Side-chain replacements in an antibody Fv against an Mrr-like domain

The site posed a problem of mixed chemistry: a binder had to cover hydrophobic side chains on helices, accommodate charges beside them, and meet the polar groups of adjoining loops. The target was a restriction system protein with an Mrr-like N-terminal domain, from the bacterial candidate phyla. All structures and binding effects came from a predictive model's assessment of the interface, and none was measured.

Target sequence: MQKNSTKIANFSVNDLILFCIHSIVLNSEQCSFERLVKECFTLFPDTLKFSRYPIWPDSRKLDRPLRALRSEKLIIGDSKNYFILTKTGEEKALEVAKSLRQGKLL

Starting Fv: VH: EVQLVQSGAEVKKPGESLKISCKGSGYDFEFSATSWVRQMPGKGLEWMGFIVPFIDTINYAPSFQGQVTISADKSISTAYLQWSSLKASDTAMYYCARKPGYGGSLAFASWGQGTLVTVSS VL: DIQMTQSPSSLSASVGDRVTITCRASQSISMFLAWYQQKPGKAPKLLIYAASNLESGVPSRFSGSGSGTDFTLTISSLQPEDFATYYCQQTYNTPSTFGQGTKVEIK

Co-folded model of the target and the binder:
């Protein structure tokens, strides 16, 4: 599933990252940090692109959002291993997915 | 309340076709993976494959690839497991199970009650 | 395919006993190991996911540990309702695979 949209301004970066984690896990993949960077850059490149090198993701832009998601208990794990959604995290990711579909951004 | 309700027990002869069903409720069926698991009489559990309707993904265990067809109808929140030509060795209990998006990529938090399929001459 | 080997295949125990069941993977599966309980004629029930995380509604006497290739399910004080067959499952890679099961019986 790959979407690119300039009309994602109604969604926080945290919500989009949570959606990406969910998308990876739905595909029965493990959500490593590198896999998450790829998914987020593929689906939402404007959230991660370098200003000077827009074909490359700036993975540093995930640091604060991932801390926020862990603090909200929506995910567990860390960048050296894997991220796993909590039950609450899945519920939130589903809300985001439905909202993205309703907004025709998927 | 999450529920998966399977179609009833089947008694069939070798060579016959069969399609069994699994209806999910209490969760978003389209955005969940539904797996099928076989348990032969007196034996353990064997994962057969899964379907994720939202991304149109179907994945089969190698030993079941080409032996069964997994499908879904998201308008009625129902997954299917289908054989074109049953064998006596297909006699087993068949479970559907929901893989939630939490807790790991292939763990099964919710299970159907099972469908007993008996194939004999 | 990742092979999962459980030990023991069966055990006899009394109410109140501590029960330990082990599961070994043929290659590293990180923390992606689930434990299930199955009673005769019933569907399996998830107990533990991601090696050590207790599923909602599962009694705290159940615990899981391990990472990599060696994993353990522990029941700290066996109750009458815990007599069942237990399965581990690697949830790391397709095809997902189960251990052969461990039957816990009344002594």
């Amino acid at each position: 599933m790959q979407k690119n949209s300039t009309k994602i301004a109604n969604f926080s970066v945290n919500d989009l990252i949570l959606f990406c984690i969910h998308s990876i896990v739905l595909n029965s993949e493990q959500c490593s940090f590198e896999r998450l960077v790829k998914e987020c850059f593929t689906l939402f490149p404007d959230t991660l692109k370098f200003s000077r090198y827009p074909i490359w993701p700036d993975s540093r832009k995930l640091d604060r959002p991932l801390r926020a998601l862990r603090s909200e208990k929506l995910i567990i794990g860390d960048s050296k291993n894997y991220f796993i959604l909590t039950k609450t995290g899945e519920e939130k990711a589903l809300e985001v997915a439905k909202s993205l579909r309703q907004g025709k951004l998927l | 309340e999450v529920q998966l309700v399977q179609s009833g027990a089947e008694v069939k002869k070798p060579g016959e076709s069969l399609k069994i069903s699994c209806k999910g409720s209490g969760y978003d069926f389209e955005f969940s993976a539904t797996s099928w698991v076989r348990q032969m009489p007196g034996k353990g559990l064997e994962w057969m494959g899964f379907i994720v309707p939202f991304i149109d993904t179907i994945n089969y265990a190698p030993s079941f690839q080409g032996q069964v067809t997994i499908s879904a109808d998201k308008s009625i929140s129902t997954a299917y497991l289908q054989w074109s030509s049953l064998k006596a060795s297909d006699t087993a209990m068949y479970y559907c199970a929901r893989k939630p998006g939490y807790g790991g990529s292939l763990a099964f938090a919710s299970w159907g009650q099972g469908t007993l399929v008996t194939v004999s001459s | 395919d990742i092979q999962m080997t459980q030990s023991p295949s069966s055990l006899s125990a009394s109410v109140g006993d501590r029960v330990t069941i082990t599961c070994r993977a043929s290659q590293s599966i990180s923390m992606f190991l689930a434990w299930y309980q199955q009673k005769p004629g019933k569907a399996p029930k998830l107990l533990i996911y991601a090696a050590s995380n207790l599923e909602s509604g599962v009694p705290s006497r159940f615990s899981g540990s391990g990472s990599g290739t060696d994993f353990t399910l522990t029941i700290s004080s066996l109750q009458p309702e815990d007599f069942a067959t237990y399965y581990c499952q690697q949830t790391y890679n397709t095809p997902s695979t189960f251990g052969q099961g461990t039957k816990v019986e009344i002594k």

Numbering is sequential along each chain. Binder residues are labeled heavy-chain or light-chain, and unlabeled residues belong to the target. Each step was compared with the parent sequence, the best design up to that point.

Step 1 combined heavy-chain Y102F and G103D with light-chain T91V. Heavy-chain Tyr102 had lain against Leu85, Thr86, Lys87 and Glu90, while the backbones of heavy-chain Gly103 and light-chain Thr91 had hydrogen-bonded to Leu85 and Gln30, respectively. As modeled, the combination appeared to impair binding. No reliable complex emerged. Aspartate may have crowded the backbone pairing with Leu85, but its effect was not isolated.

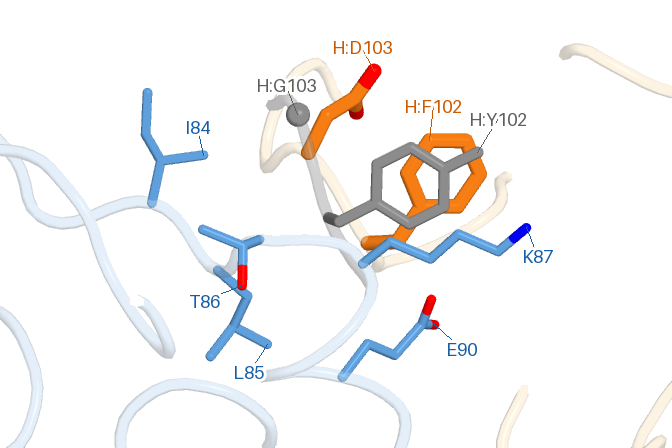
Heavy-chain Y102F and G103D near Leu85, Thr86, Lys87 and Glu90, with old side chains in gray, new ones in orange and target residues in blue. Dashes in these pictures mark polar contacts in a single prediction; only those that persist from model to model count as bonds in the text.

Step 2 introduced S105L at a heavy-chain serine that had rested against Ser28. This binder was expected to bind less avidly than the parent sequence. Its placement was uncertain, possibly because leucine was too bulky for the space beside the target loop.

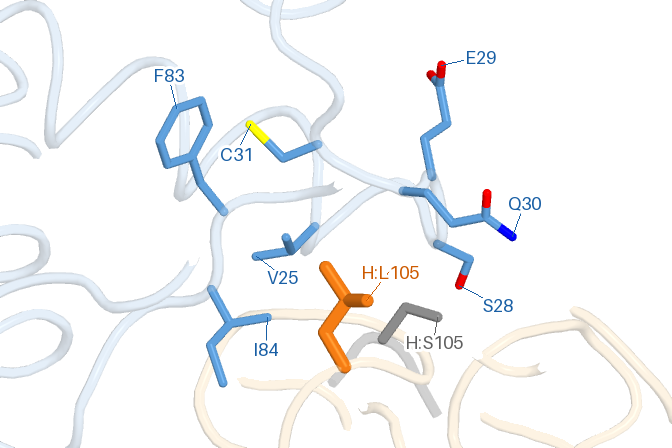
Heavy-chain S105L near Ser28, Glu29 and Gln30.

Step 3 joined heavy-chain G101N and L106V to light-chain F32I. The glycine backbone had hydrogen-bonded to Glu90, the leucine had grazed Ser28, and the phenylalanine had covered Gln30, Tyr82 and Ile84. Predicted affinity worsened. No dependable geometry was obtained, and losing the broad aromatic face was only one possible cause.

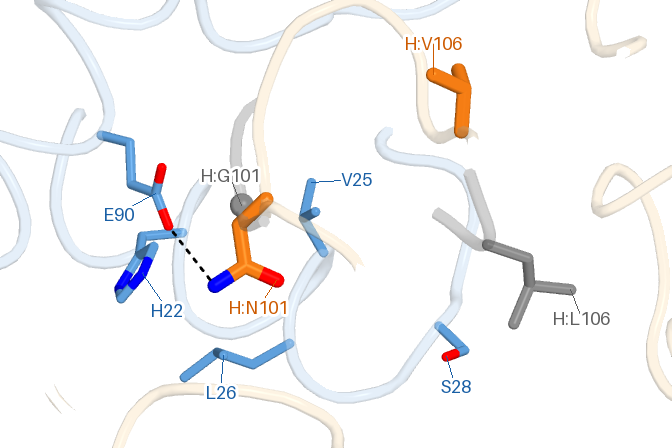
Heavy-chain G101N and L106V near Val25, Leu26, Ser28 and Glu90.

Step 4 made the replacement G104P where the heavy-chain glycine had lightly touched Ile84. In the model, it appeared to impair binding severely. The Fv could not be placed with confidence. Proline restricts backbone angles and lacks an amide hydrogen, either of which could have disrupted CDR-H3.

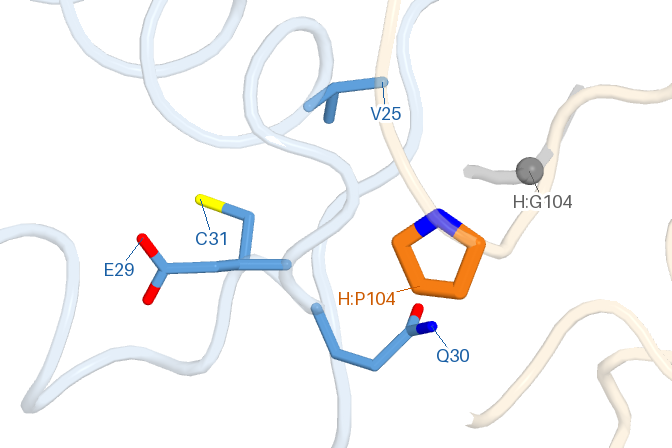
Heavy-chain G104P near Val25, Glu29, Gln30 and Cys31, with the variant laid onto the earlier design's pose.

Step 5 tested G104Y at the same heavy-chain glycine beside Ile84. The variant was expected to bind about as avidly as the parent sequence, which was retained. Tyrosine packed against Ile76 and Ile84, and heavy-chain Phe31 reached Lys98, but light-chain Met31 lost Ile84. These changes may have canceled. Room for tyrosine suggested that proline's difficulty lay in the backbone.

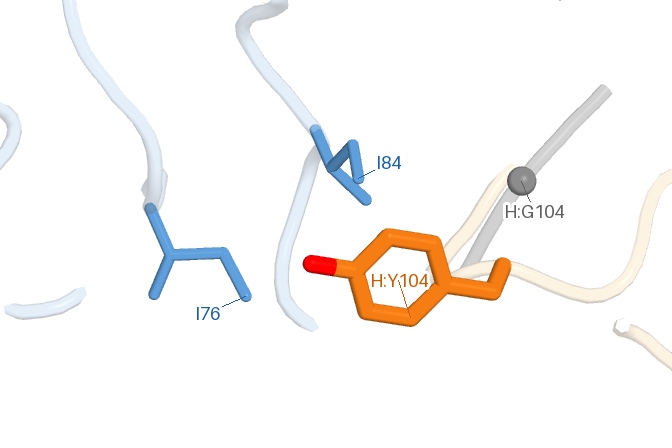
Heavy-chain G104Y beside Ile76 and Ile84.

Step 6 combined heavy-chain F31M and F54V with light-chain F32Y. The original rings had contacted, in order, Leu94 and Ala97; Met1, Arg101 and Leu106; and Gln30, Tyr82 and Ile84. Computed affinity declined. The complex was poorly defined. Removing both heavy-chain rings plausibly reduced hydrophobic coverage, although the added light-chain hydroxyl could also have contributed.

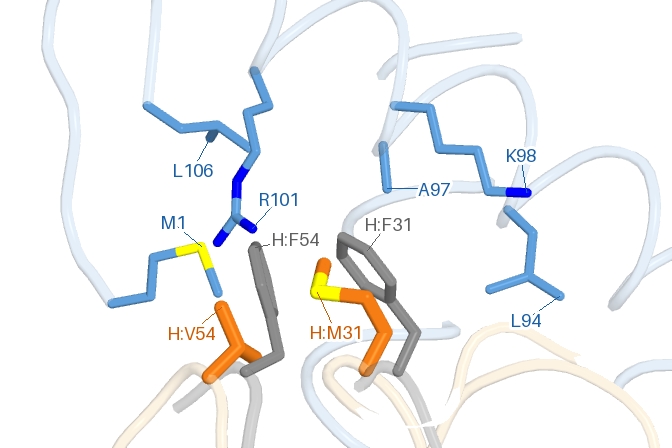
Heavy-chain F31M and F54V near Leu94, Ala97 and Arg101, with the variant laid onto the earlier design's pose.

Step 7 introduced Y92H where the light-chain tyrosine had packed against Gln30 and hydrogen-bonded to it through the backbone. Modeled binding appeared essentially unaffected, and the parent sequence stood. Histidine kept the hydrogen bond without the packing, suggesting that the tyrosine ring contributed little.

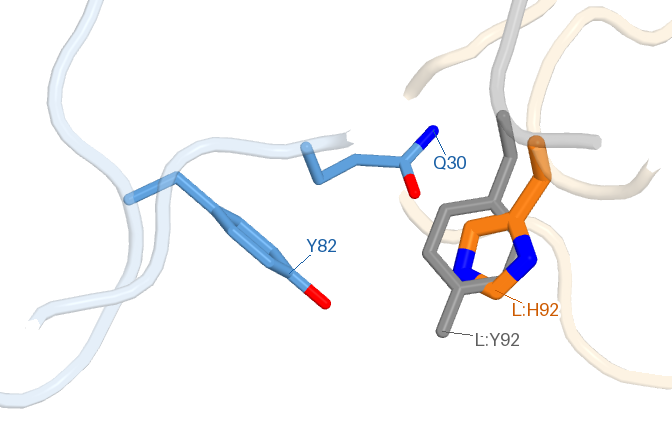
Light-chain Y92H near Gln30 and Tyr82.

Step 8 paired heavy-chain R98K, at an arginine that formed a salt bridge with Glu90, with light-chain Y92T, at the tyrosine against Gln30. This binder was predicted to bind far less avidly than the parent sequence. No trustworthy arrangement resulted. Lysine retains the charge but not arginine's hydrogen-bonding geometry, and threonine branches close to the backbone, so either might have been responsible.

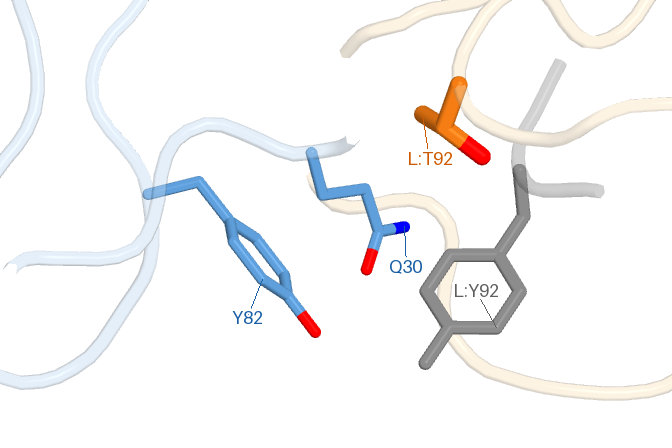
Light-chain Y92T near Gln30 and Tyr82.

Step 9 made the replacement F50P where the heavy-chain phenylalanine had packed against Ser28. Predicted affinity improved, and the variant became the parent sequence. Proline only brushed Asn27 and Ser28, but heavy-chain Ala33, Trp47 and Ile55 gained contacts with Leu26, Ser28 and Ser23, respectively. Heavy-chain Phe54 lost Arg101, light-chain Met31 lost Ile84, and light-chain Phe32 lost Gln30. Removing the ring probably let this helix end and loop settle closer to the heavy chain.

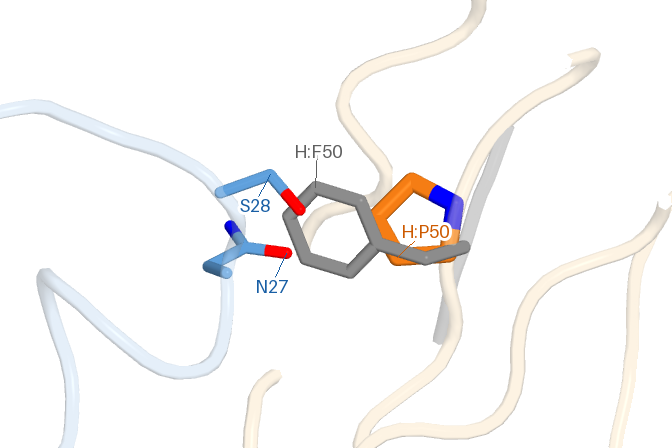
Heavy-chain F50P beside Asn27 and Ser28, with the old binder laid onto the new pose.

Step 10 combined heavy-chain D56M and Y102F with light-chain F32K. Of the old residues, only the tyrosine had held steady target contacts in this parent sequence, from Leu85 to Lys87 and at Glu90. The modeled combination appeared to impair binding greatly, and no credible complex formed. Y102F had now featured in two unfavorable combinations, which hinted at a role for the hydroxyl without establishing one.

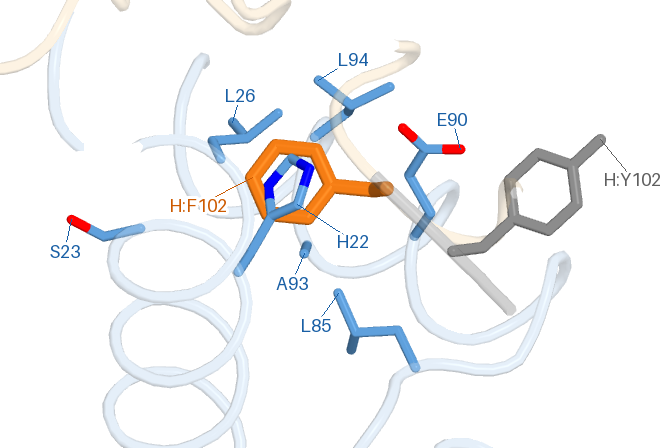
Heavy-chain Y102F near Leu85, Glu90, Ala93 and Leu94, with the variant laid onto the earlier design's pose.

Step 11 introduced P100H at a heavy-chain proline in marginal contact with Glu90. The binder was expected to bind about as avidly as the parent sequence and was not adopted. Histidine made no persistent target contact, and heavy-chain Thr57 lost a backbone hydrogen bond to Asn27. The replaced side chain seemed peripheral to recognition.

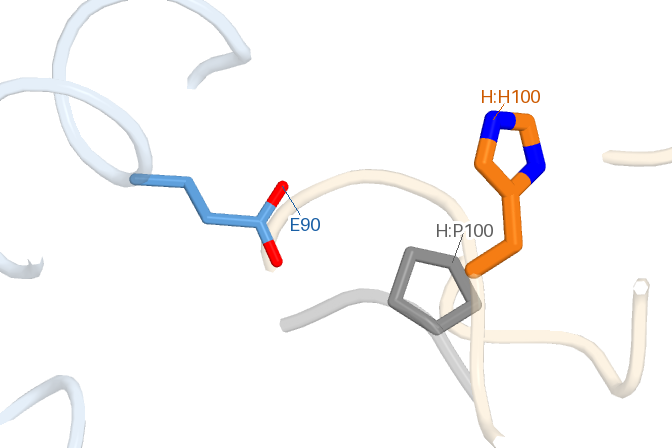
Heavy-chain P100H near Glu90.

Step 12 paired heavy-chain E30R and L106F. The glutamate had packed against Arg101 and formed a salt bridge with it, whereas the leucine had no stable target contact. Computed affinity fell sharply. The binding mode was unresolved. Charge reversal opposite Arg101 offered a likely explanation, though the larger phenylalanine could also have disturbed CDR-H3.

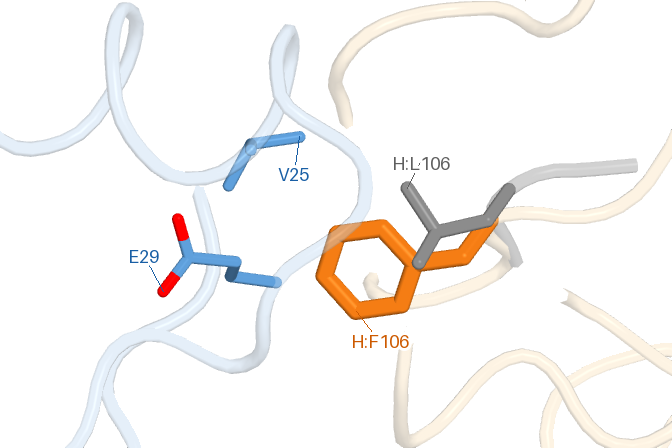
Heavy-chain L106F near Val25 and Glu29.

Step 13 combined heavy-chain A33D and G103L. The alanine had touched Leu26, and the glycine had paired with the backbone of Leu85. In the model, these replacements appeared to weaken binding greatly. No confident placement was found. A carboxylate against leucine would be costly to bury, and a side chain in place of glycine might obstruct backbone pairing, but the two effects were inseparable.

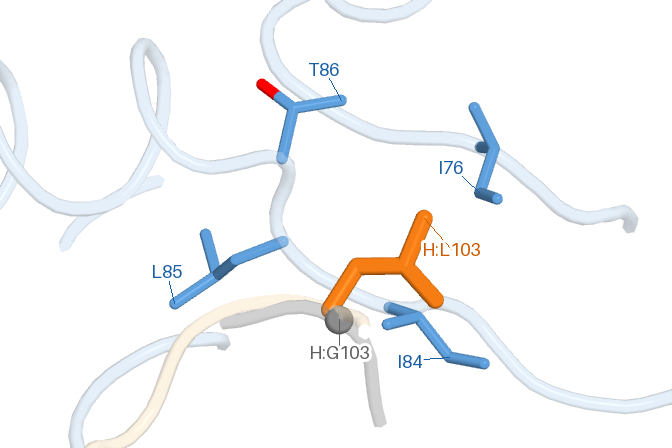
Heavy-chain G103L near Ile76, Ile84, Leu85 and Thr86.

Step 14 paired light-chain M31K and Y92L. The methionine had lacked a steady contact, and the tyrosine had rested on Gln30. This binder was predicted to bind more avidly than the parent sequence, and both replacements were carried forward. Lysine made no lasting contact and leucine only grazed Gln30, while light-chain Thr94 gained Ser28 and heavy-chain Phe31 lost Arg101. These contacts did not clearly explain the gain.

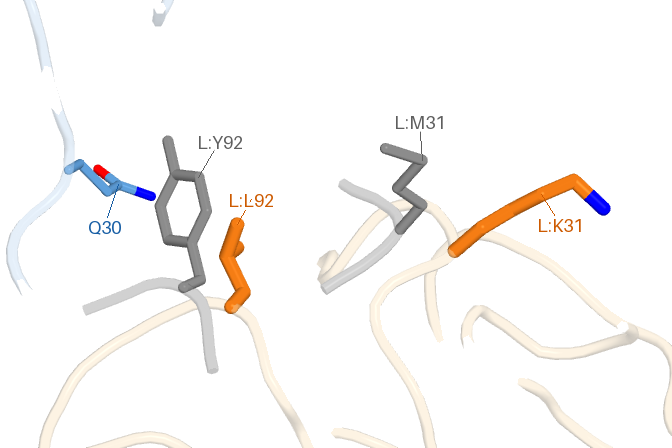
Light-chain Y92L and M31K near Gln30.

Step 15 combined heavy-chain I55L, P100H and G101L. The isoleucine had packed against Ser23 and Asn27, the proline had brushed Glu90, and the glycine backbone had hydrogen-bonded to Glu90. Predicted affinity rose, making this the parent sequence. Heavy-chain Leu101 packed against Val25, Leu26 and Glu90, heavy-chain Leu55 kept Ser23, and heavy-chain His100 had no steady partner.

Elsewhere, heavy-chain Phe31, Pro50 and Phe54 gained Arg101, Asn27 and Ala97, respectively. Heavy-chain Phe54 lost Ser23, and hydrogen bonds from heavy-chain Thr57 to Asn27 and heavy-chain Lys99 to Val25, both involving backbone, disappeared. New hydrophobic packing may have outweighed these losses, although G101L was never tested alone.

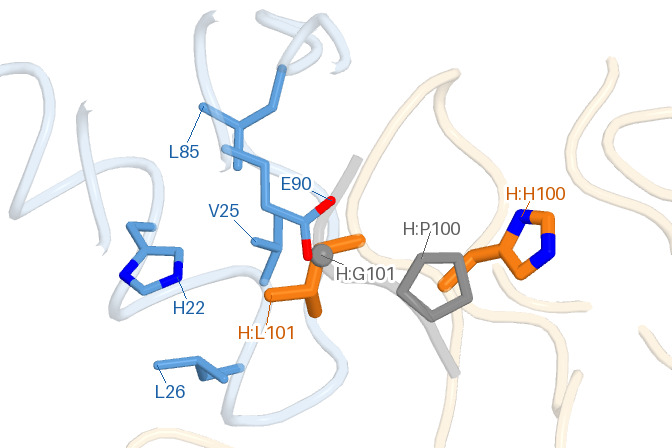
Heavy-chain G101L and P100H near His22, Val25, Leu26 and Glu90.

Step 16 introduced T91D where the light-chain threonine backbone had hydrogen-bonded to Gln30. As modeled, it appeared to impair binding severely. Aspartate lost that bond and only skimmed Ser28. The Leu85 backbone pairing moved from heavy-chain Gly103 to heavy-chain Gly104, while heavy-chain Lys99 and Tyr102 lost packing against Ser28 and Thr86, respectively. A poorly accommodated charge may have displaced the neighboring CDR-H3.

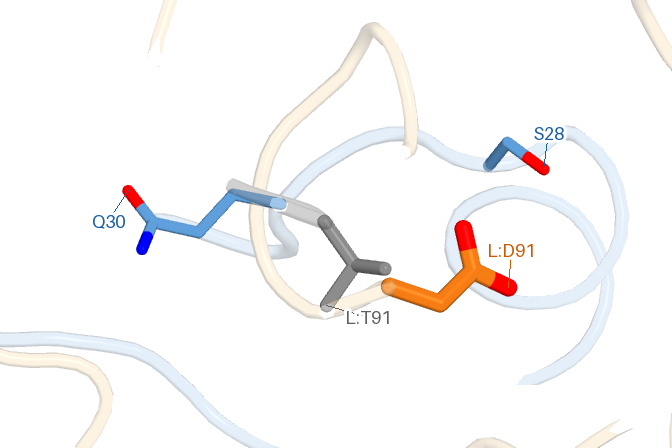
Light-chain T91D near Ser28 and Gln30.

Step 17 paired heavy-chain T57W with light-chain F32S. The threonine had hydrogen-bonded to Asn27, and the phenylalanine had covered Gln30, Tyr82 and Ile84. The variant was expected to bind less avidly than the parent sequence. Tryptophan packed against Ser23, Asn27 and Glu39, but serine held no steady contact. Light-chain Asn93 and Thr94 gained hydrogen bonds, while heavy-chain Lys99, Leu101 and Tyr102 each lost some packing. The new contacts apparently did not offset those surrendered.

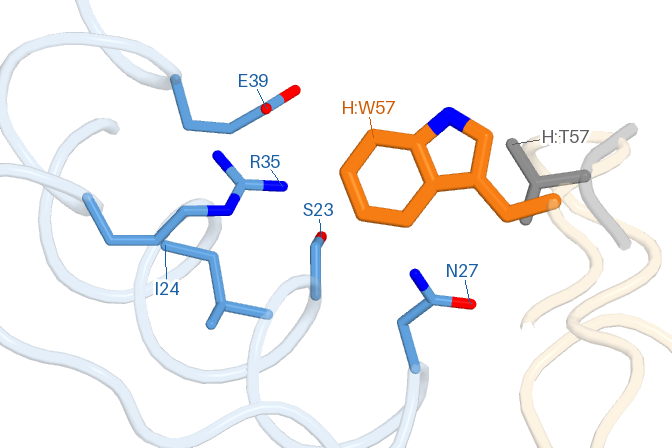
Heavy-chain T57W near Ser23, Asn27, Arg35 and Glu39.

Step 18 combined heavy-chain P50G, L55F and T57S. The proline had packed against Asn27, the leucine had touched Ser23, and the threonine had hydrogen-bonded to Asn27. Computed affinity worsened greatly. Phenylalanine and serine preserved their predecessors' contacts, but glycine did not. Heavy-chain Trp47 lost Ser28 and heavy-chain Phe54 lost Phe19 and Ala97, although heavy-chain Asp28 gained Leu94. Glycine may have loosened CDR-H2, or the added ring may have shifted it.

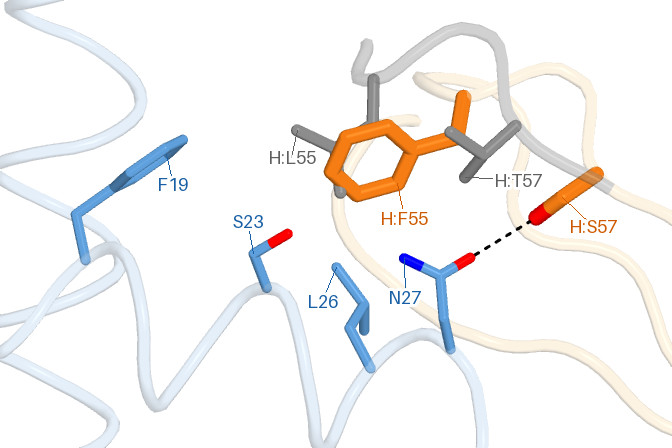
Heavy-chain L55F and T57S near Phe19, Ser23, Leu26 and Asn27.

The best design came from step 15 and carried heavy-chain F50P, I55L, P100H and G101L with light-chain M31K and Y92L. Its interface was modeled with confidence, and its predicted binding was far better than that of the starting Fv.

Final Fv: VH: EVQLVQSGAEVKKPGESLKISCKGSGYDFEFSATSWVRQMPGKGLEWMGPIVPFLDTINYAPSFQGQVTISADKSISTAYLQWSSLKASDTAMYYCARKHLYGGSLAFASWGQGTLVTVSS VL: DIQMTQSPSSLSASVGDRVTITCRASQSISKFLAWYQQKPGKAPKLLIYAASNLESGVPSRFSGSGSGTDFTLTISSLQPEDFATYYCQQTLNTPSTFGQGTKVEIK

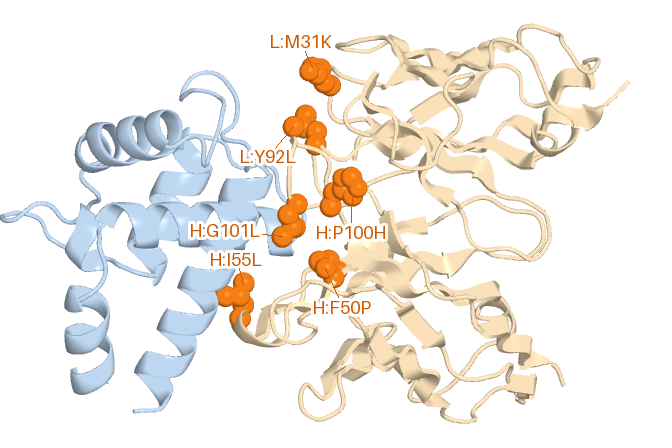
The whole final complex, with the target in pale blue, the binder in pale orange and side chains differing from the start as orange spheres.

Overall, the predictions favored hydrophobic coverage of the target helices: heavy-chain Phe31 over Leu94 and Ala97, heavy-chain Phe54 over Phe19, Leu26 and Ala97, and heavy-chain Leu101 against Val25 and Leu26. Acidic heavy-chain Asp28 and Glu30 complemented Lys98 and Arg101. Along the target loops, the favored design used compact heavy-chain Pro50 and hydrogen-bonding heavy-chain Thr57, Asn59 and Lys99 around Asn27 and Ser28. It kept heavy-chain Gly103 paired with the Leu85 backbone, heavy-chain Tyr102 against Thr86 and Lys87, and light-chain Phe32 over Gln30, Tyr82 and Ile84.

The clearest replacements for a binder to avoid, each predicted to be unfavorable alone, were proline at heavy-chain 104, leucine at heavy-chain 105 and aspartate at light-chain 91. On the weaker evidence of combined replacements, the predictions also disfavored a positive charge facing Arg101, an acid against Leu26, any side chain at heavy-chain 103, and removal of the interface phenylalanines retained in the final design.